User: How can a small protein cover exposed tyrosine rings while also satisfying the lysines and arginines around them? That is the problem posed by this site on a PadR family transcriptional regulator from Actinomycetota.

The target is: MFASGVAPVILGFLACGPRSGYDIKTTVDRSTRFFWAASYGSIYPELSRLEREGLIAGEAASSGGRRRKSYRITDAGRDALAAWLRSEGAGWELRDEGLLKIFFADSVAPGEALERVRALRADRERTRERLYAVRDDPARPRGGSSELALDYGIAIYERTIEWCRETEARLARRRRAAPDEGRSAA

The starting minibinder, 69 residues long, is: MKFKSKEDLRKYIHDFMEENYIIYEEVYERKERRKEEGGDDDEIKKLEEKLKKLLDLFDFFDYILWYYL

Predicted structure:
Amino acid sequence: MFASGVAPVILGFLACGPRSGYDIKTTVDRSTRFFWAASYGSIYPELSRLEREGLIAGEAASSGGRRRKSYRITDAGRDALAAWLRSEGAGWELRDEGLLKIFFADSVAPGEALERVRALRADRERTRERLYAVRDDPARPRGGSSELALDYGIAIYERTIEWCRETEARLARRRRAAPDEGRSAA
Amino acid sequence: MKFKSKEDLRKYIHDFMEENYIIYEEVYERKERRKEEGGDDDEIKKLEEKLKKLLDLFDFFDYILWYYL
């Protein structure tokens, strides 16, 4: 089991070829970030730890005249990645701040839930546009299982946006009818 | 400072981060060299603190780019 949640991300991208820590982060932003957070502050310390454990190895590299450290996955790293991929569990550690605000909205004010759903929809619409930009990028690597994750992400965000619209309509109707709702008044 | 569009601001931030990433790489390599040379623990700690500050700066601008631009 990996000590941090960014270890499999680092190993997964390095299995596709050597990369710098910066390259890993920019690739994350164009791929896994939509479902798996990875910050500079988590990636760089994890690179050091994985290197000390012998799962990756640093090597000299140059690109466009720039000097920077590149990493490659080792055989031990490939074994650890494969073991993780095959292990039981498809853990879902959902941390959705927008949904959390919706959950507690009634604790604040009667109209707050509607406003929190509207805010969530706006956020998901922005992220959906980022996913479309990734899908439509002609330079994006094609084929392989990573496209399944992109398709899943688009489907989830589209369904969430639909849910938000329906919920806004329902909450707006309930707000108009609130004084006359006998079962709710009980 | 005046920006004509969100795209201009995004590019400015990306260029700023790339320039400072070069600095990050230089500090990181210096830290690793000092560790291999058996360098003073206080000096290595100072370099690690500088690296952390640079990472925090990168993550702040990454947050701005992701959530606001």

Reply: Every structure and outcome here is a prediction, with no binding measurement behind it. The binder starts with two helices against the site. In helix 1, Y21 lies against target Y22 and Y44, and Y24 against target Y44. In helix 2, L55 and F58 meet target Y40, D59 hydrogen-bonds to the backbone of target Y40 and G41, and D62 forms salt bridges with target K25 and R33.

User: Is Y24I with D59I and D62N harmful or helpful to the complex?

Reply: Very harmful, by prediction. The mutant cannot be placed reliably, so its contacts are unknown. Isoleucine lacks both the ring of Y24 and the hydrogen-bonding oxygens of D59, and asparagine lacks the charge of D62. Any of these losses could be responsible.

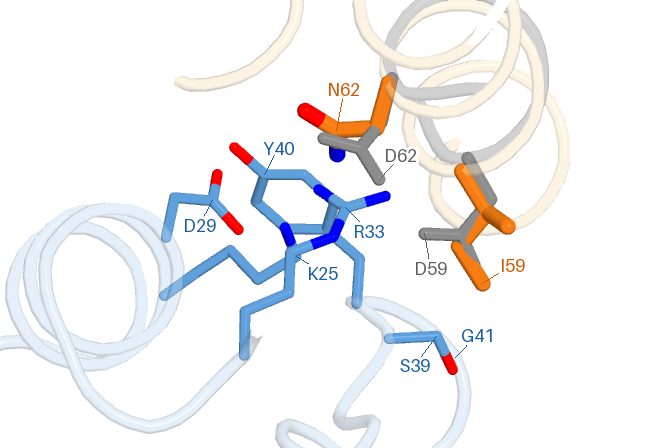
D62N and D59I are laid onto the earlier pose near target K25, R33, Y40 and G41, with old side chains gray, new ones orange and target residues blue. Dashes in these pictures mark polar contacts in a single prediction; the description keeps to bonds found in a majority of the models.

User: Is the E29A, L55M, D62K mutant better, worse or the same as the running best?

Reply: Far worse in the prediction, again without a dependable pose. Binder E29 has no regular partner to lose, and L55M alters a packing residue. D62K would bring a positive charge toward target K25 and R33, so repulsion is plausible, though not isolated. The starting design stays.

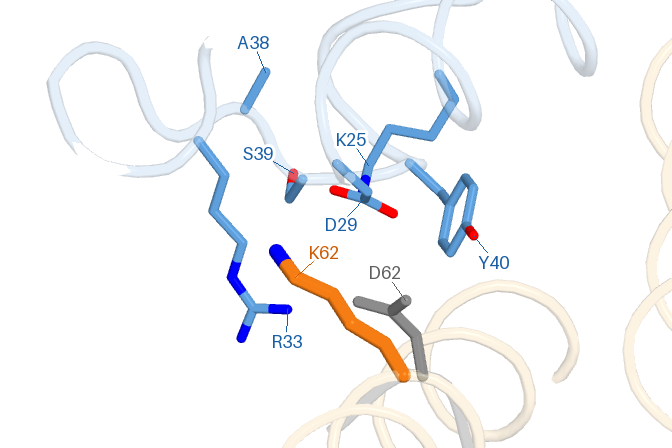
D62K is shown with target K25, D29 and R33.

User: Tag L55F as better, worse or a tie.

Reply: Better, by a large predicted margin, and it becomes the running best. Leucine touches target Y40, G41 and Y44, whereas phenylalanine rests only on G41. The binder shifts, bringing its M17 against target Y22 and its Y21 against target G21, while D59 loses its hydrogen bonds to the target backbone. A flat ring may suit the surface that glycine leaves open, or the gain may come from the shift.

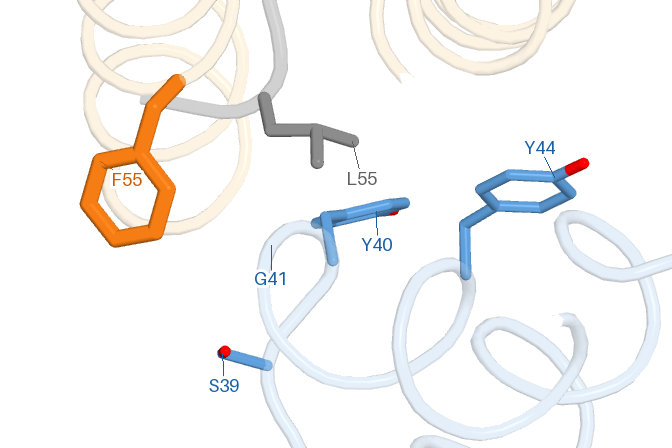
L55F is shown with target S39, Y40, G41 and Y44.

User: Does E36R harm or help the complex?

Reply: It is predicted to harm it greatly and is dropped. Binder E36, in helix 1, has no lasting contact with the target, yet the mutant has no trustworthy pose. The contacts do not explain this.

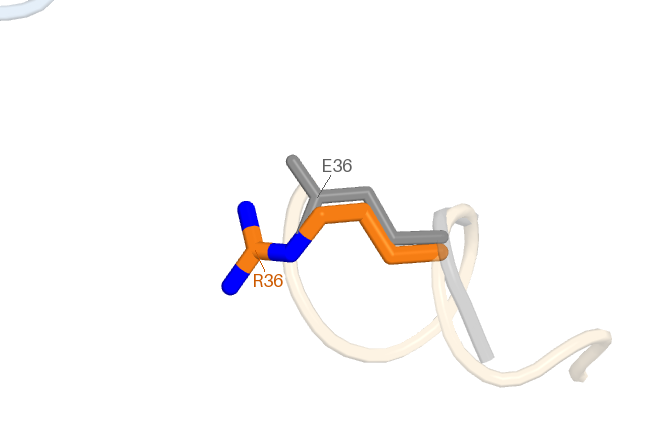
E36R is laid onto the earlier pose, with no target residue close enough to draw.

User: Is K50E better, worse or the same for binding?

Reply: About the same, as modelled, so it is not kept. Neither side chain at this helix 2 position engages the target. A salt bridge from binder E26 to target R66 disappears without evident cost.

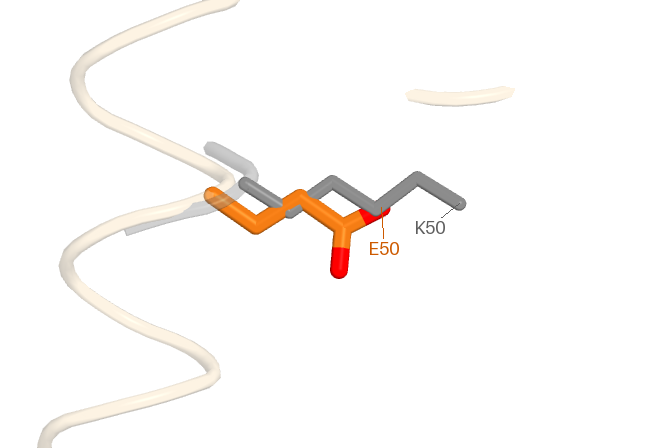
K50E is shown with no target residue nearby.

User: Which tag fits Y21S, E36R and F55L together: better, worse or tie?

Reply: Better, by prediction, and all three are carried forward. Binder Y21 lies against target G21, Y22, Y40 and Y44 and hydrogen-bonds to the backbone of Y40 and Y44. The much smaller serine keeps Y22 and hydrogen-bonds to target R68. The restored L55 covers target Y40, G41, Y44 and P45, while R36 finds no steady partner.

The pose shifts too: binder E19 pairs with target R66, and binder E25 reaches target R68 and the backbone of K69. Removing the bulky ring may let helix 1 settle against this basic strand, but no single mutation can take the credit.

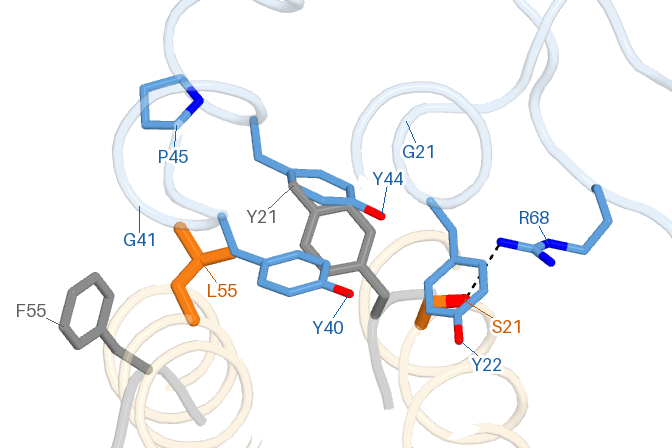
Y21S and F55L are shown with target Y22, Y40, G41, Y44, P45 and R68.

User: Is F58L harmful or helpful?

Reply: Helpful, the prediction says, and it joins the running best. Both side chains sit against target Y40 from helix 2. Leucine stays hydrophobic with less bulk and may fit that ring more comfortably, although the unchanged contacts do not establish why.

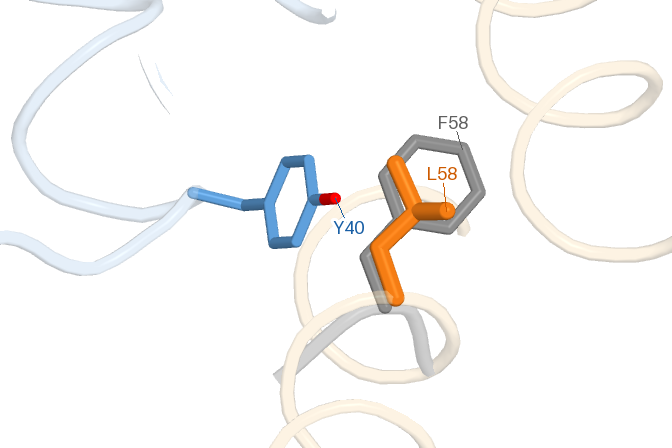
F58L is shown beside target Y40.

User: On this new background, is K50E better, worse or the same?

Reply: Much the same in predicted binding. The position still makes no stable target contact with either charge, and lysine stays.

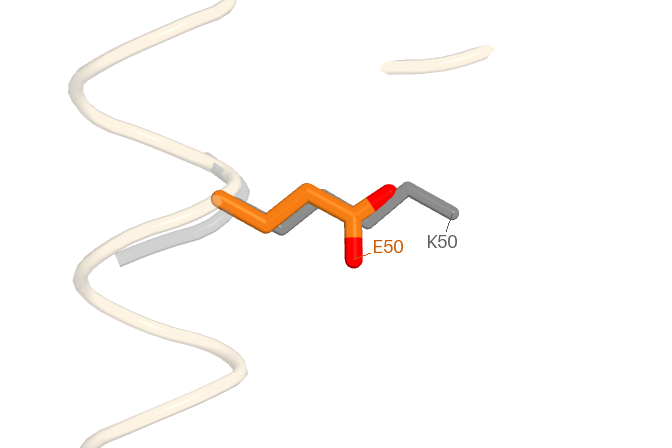
K50E appears with no target residue in drawing range.

User: Tag D42E: better, worse or tie?

Reply: A computed tie, so it is not adopted. The mutation lengthens an acid in helix 2, and neither version holds on to the target.

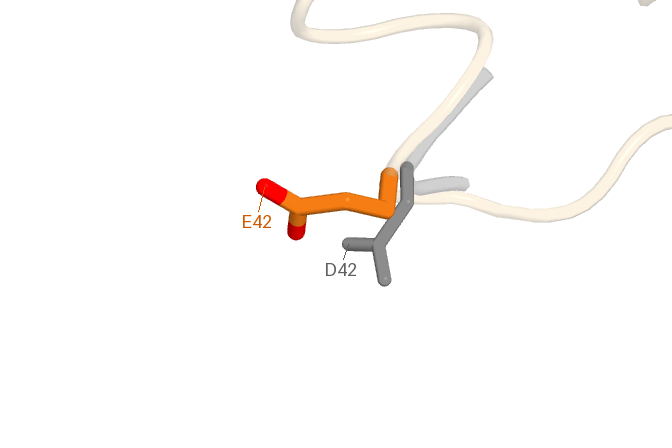
D42E is shown without any nearby target residue.

User: Is Y28L harmful or helpful to the complex?

Reply: Neither; it is predicted to be roughly neutral. Binder Y28, in helix 1, leans on target S48 and hydrogen-bonds to it, while leucine only grazes target S48 and Y71. That bond seems to add little, perhaps because water can replace it. Y28 remains.

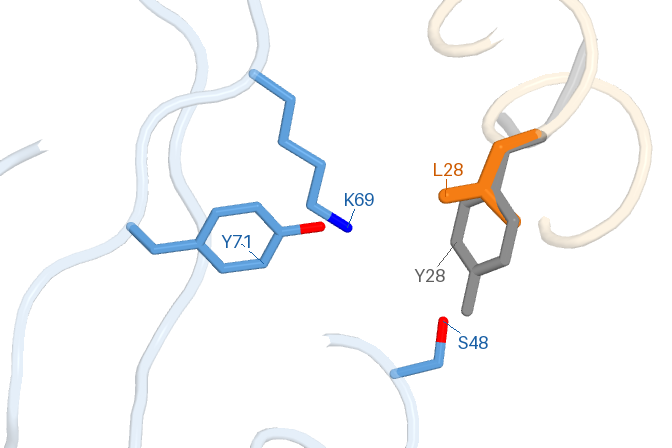
Y28L is shown with target S48, K69 and Y71.

User: Is Y67F better, worse or the same as the running best?

Reply: About the same by prediction, and not retained. With or without its hydroxyl, this helix 2 ring merely brushes target R130.

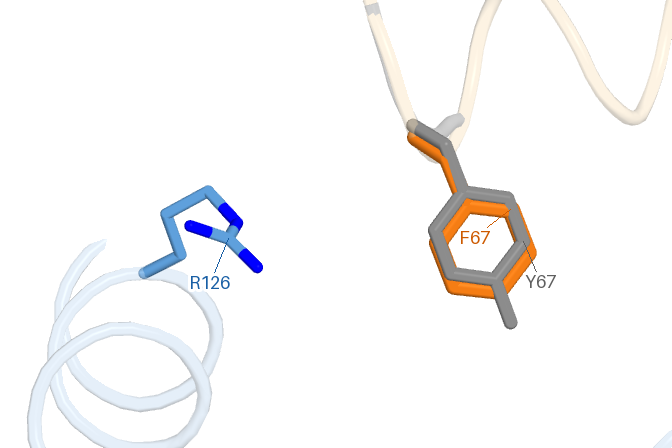
Y67F is shown near target R126.

User: How would you tag H14E, E25D and K46E together?

Reply: As a predicted tie, leaving the running best unchanged. Binder H14 has a backbone hydrogen bond with target Y22, which E14 hardly reaches. Shortening binder E25 preserves its packing on target R68 and K69 and its bond to the K69 backbone, but loses the R68 salt bridge. Binder position 46 stays out of contact. Elsewhere, binder S21 loses its bond to target R68 and binder E29 pairs with target K69, so gains may offset losses.

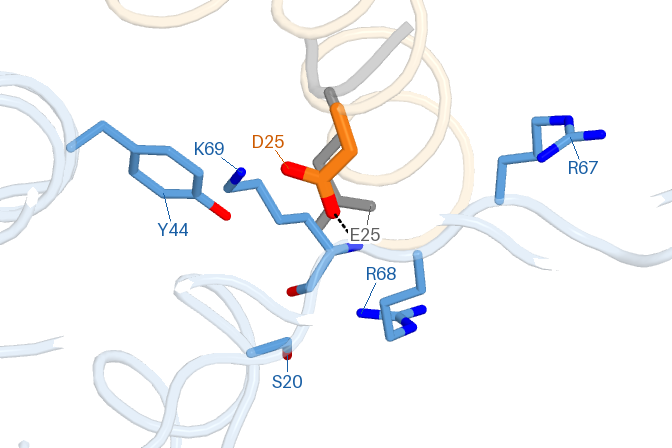
E25D is shown with target Y44, R67, R68 and K69.

User: Does E19D harm or help?

Reply: Neither, as modelled, and E19 stays. The glutamate in helix 1 forms a salt bridge with target R66, which the shorter aspartate scarcely touches. That pairing appears dispensable on its own.

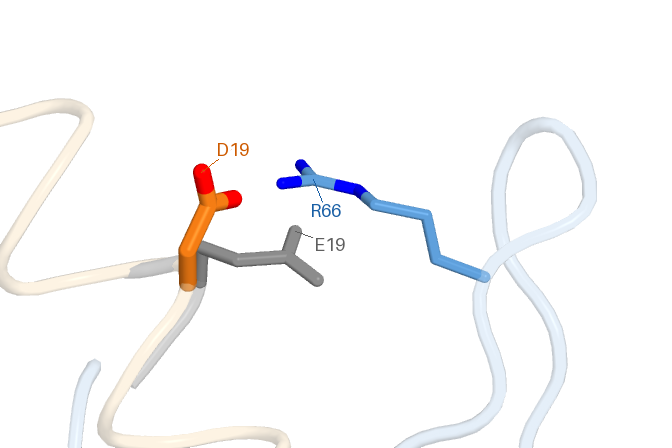
E19D is shown beside target R66.

User: Is the E7K, D42E, K50E mutant better, worse or the same?

Reply: Its expected binding is about the same, so it is set aside. None of these binder positions has a regular target partner before or after, which probably explains why the charge reversals are tolerated.

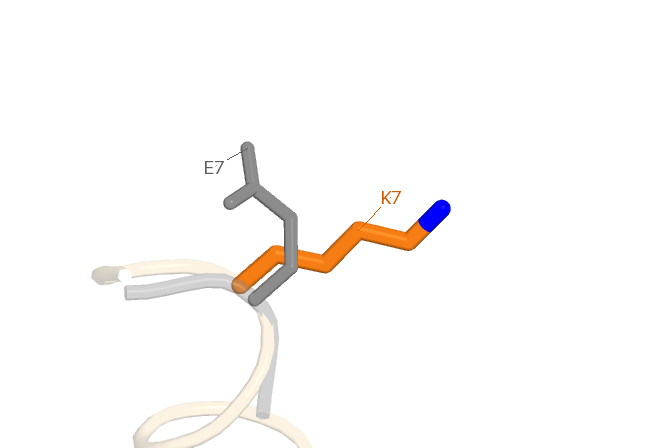
E7K is shown with no target residue close by.

User: Tag Y24L as better, worse or a tie.

Reply: Worse, by prediction, so Y24 stays. Leucine still meets target Y44, but helix 1 rearranges its contacts. Binder E18 and E19 lose their salt bridges to target R68 and R66, respectively, and binder I22 leaves R66. New contacts, including binder E25 with target Y44, apparently do not compensate. The broad tyrosine ring may help hold the helix in line with the basic strand.

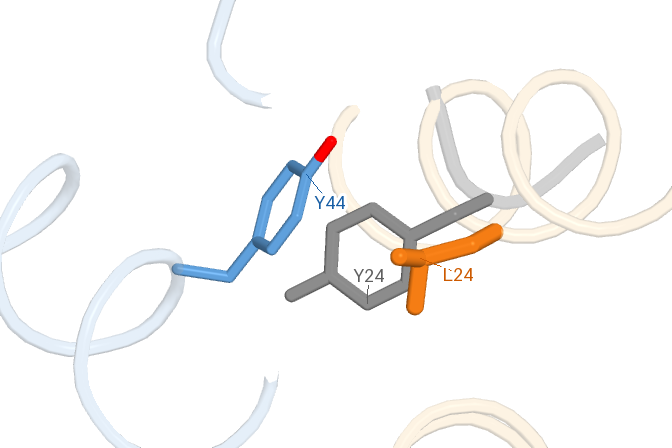
Y24L is shown beside target Y44.

User: Are K2E, N20Q and K35E together harmful or helpful?

Reply: Roughly neutral in the prediction, and not carried forward. Binder position 2 is in a loop and the others are in helix 1, all without persistent target contacts in either form.

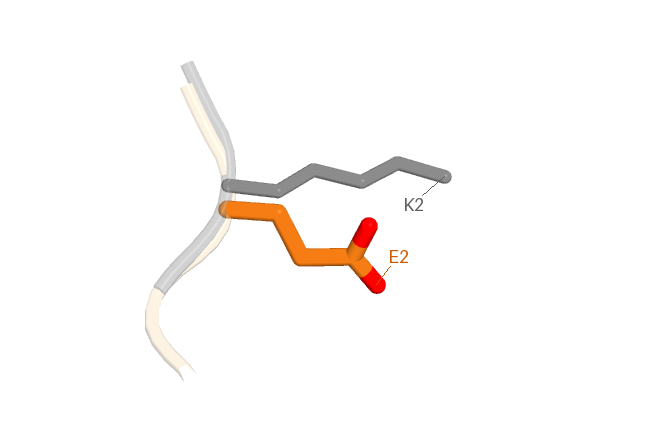
K2E appears with no target residue near enough to draw.

User: Is E7K with N20Q and Y63K better, worse or the same?

Reply: About the same, as computed, so the running best stands. Even trading a helix 2 ring for a charge makes little difference here, presumably because none of these side chains, old or new, engages the target.

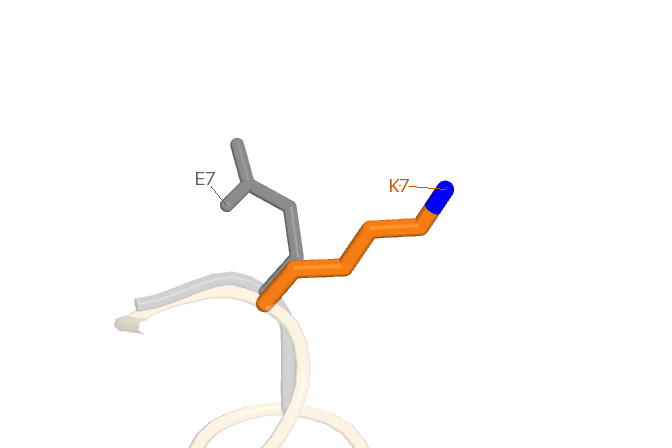
E7K is shown without neighboring target residues.

User: What tag goes to D59E, D62E and L65I together?

Reply: Worse, by a large predicted margin. Binder D59 nestles against target S39 and Y40 and, in the running best, again hydrogen-bonds to the backbone of Y40 and G41. E59 keeps none of this. Binder E62 retains the salt bridges to target K25 and R33, still near the like charge of target D29, but leaves Y40. Binder I65 gains a backbone hydrogen bond to target R130, which L65 only skims, while binder S21 and E25 lose their hold on target R68. Glutamate may be too long for the backbone site at position 59, though the mutations are not separated.

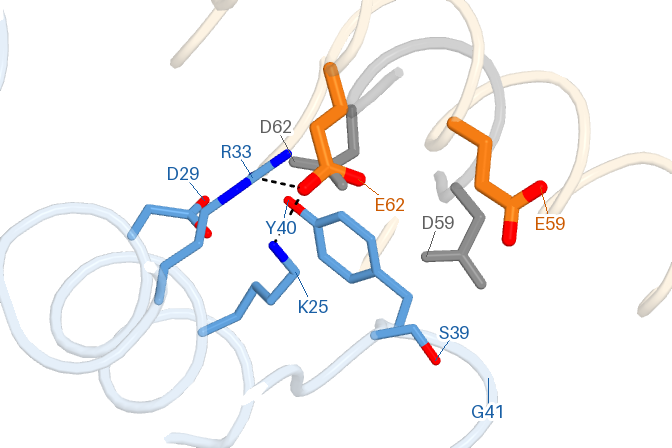
D62E and D59E are shown with target K25, D29, R33, S39, Y40 and G41.

User: Which design is best overall?

Reply: The one carrying Y21S, E36R and F58L, with position 55 back to leucine. It is predicted to bind far better than the start, and its modelled interface is confident.

Its sequence is: MKFKSKEDLRKYIHDFMEENSIIYEEVYERKERRKREGGDDDEIKKLEEKLKKLLDLLDFFDYILWYYL

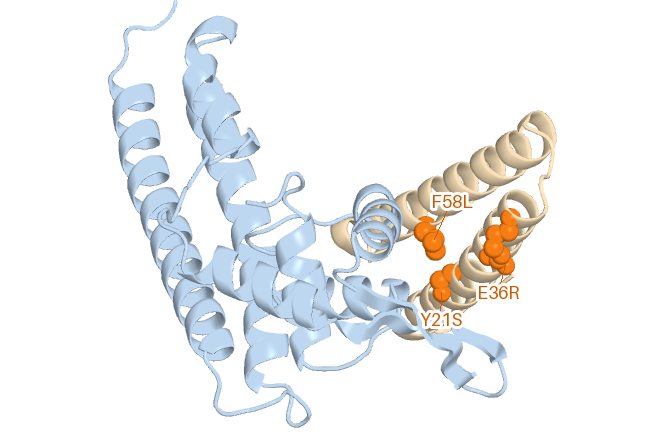
The whole complex shows the target in pale blue and the binder in pale orange, with side chains that differ from the start as orange spheres.

User: What does this target want from a binder?

Reply: The predictions favor hydrophobic cover for target Y40, G41 and Y44, with leucine over phenylalanine at binder position 58 and tyrosine over leucine at 24. Position 55 depends on context: phenylalanine wins alongside Y21, but the best design has leucine there and a small, polar serine at 21.

They also favor short acids in helix 2, with D59 at the backbone of target Y40 and G41 and D62 facing target K25 and R33. Replacing these is best avoided: every mutant that does so fares far worse, although each carries other mutations too. In helix 1, acidic E18, E19, E25 and E26 face the target's basic strand from R66 to K69, where an individual salt bridge can be spared.

Positions away from the interface mostly tolerate change and offer no clear gain. E36R is the caution: it is very harmful alone on one background yet present in the best design, so a mutation's predicted effect may not transfer between designs.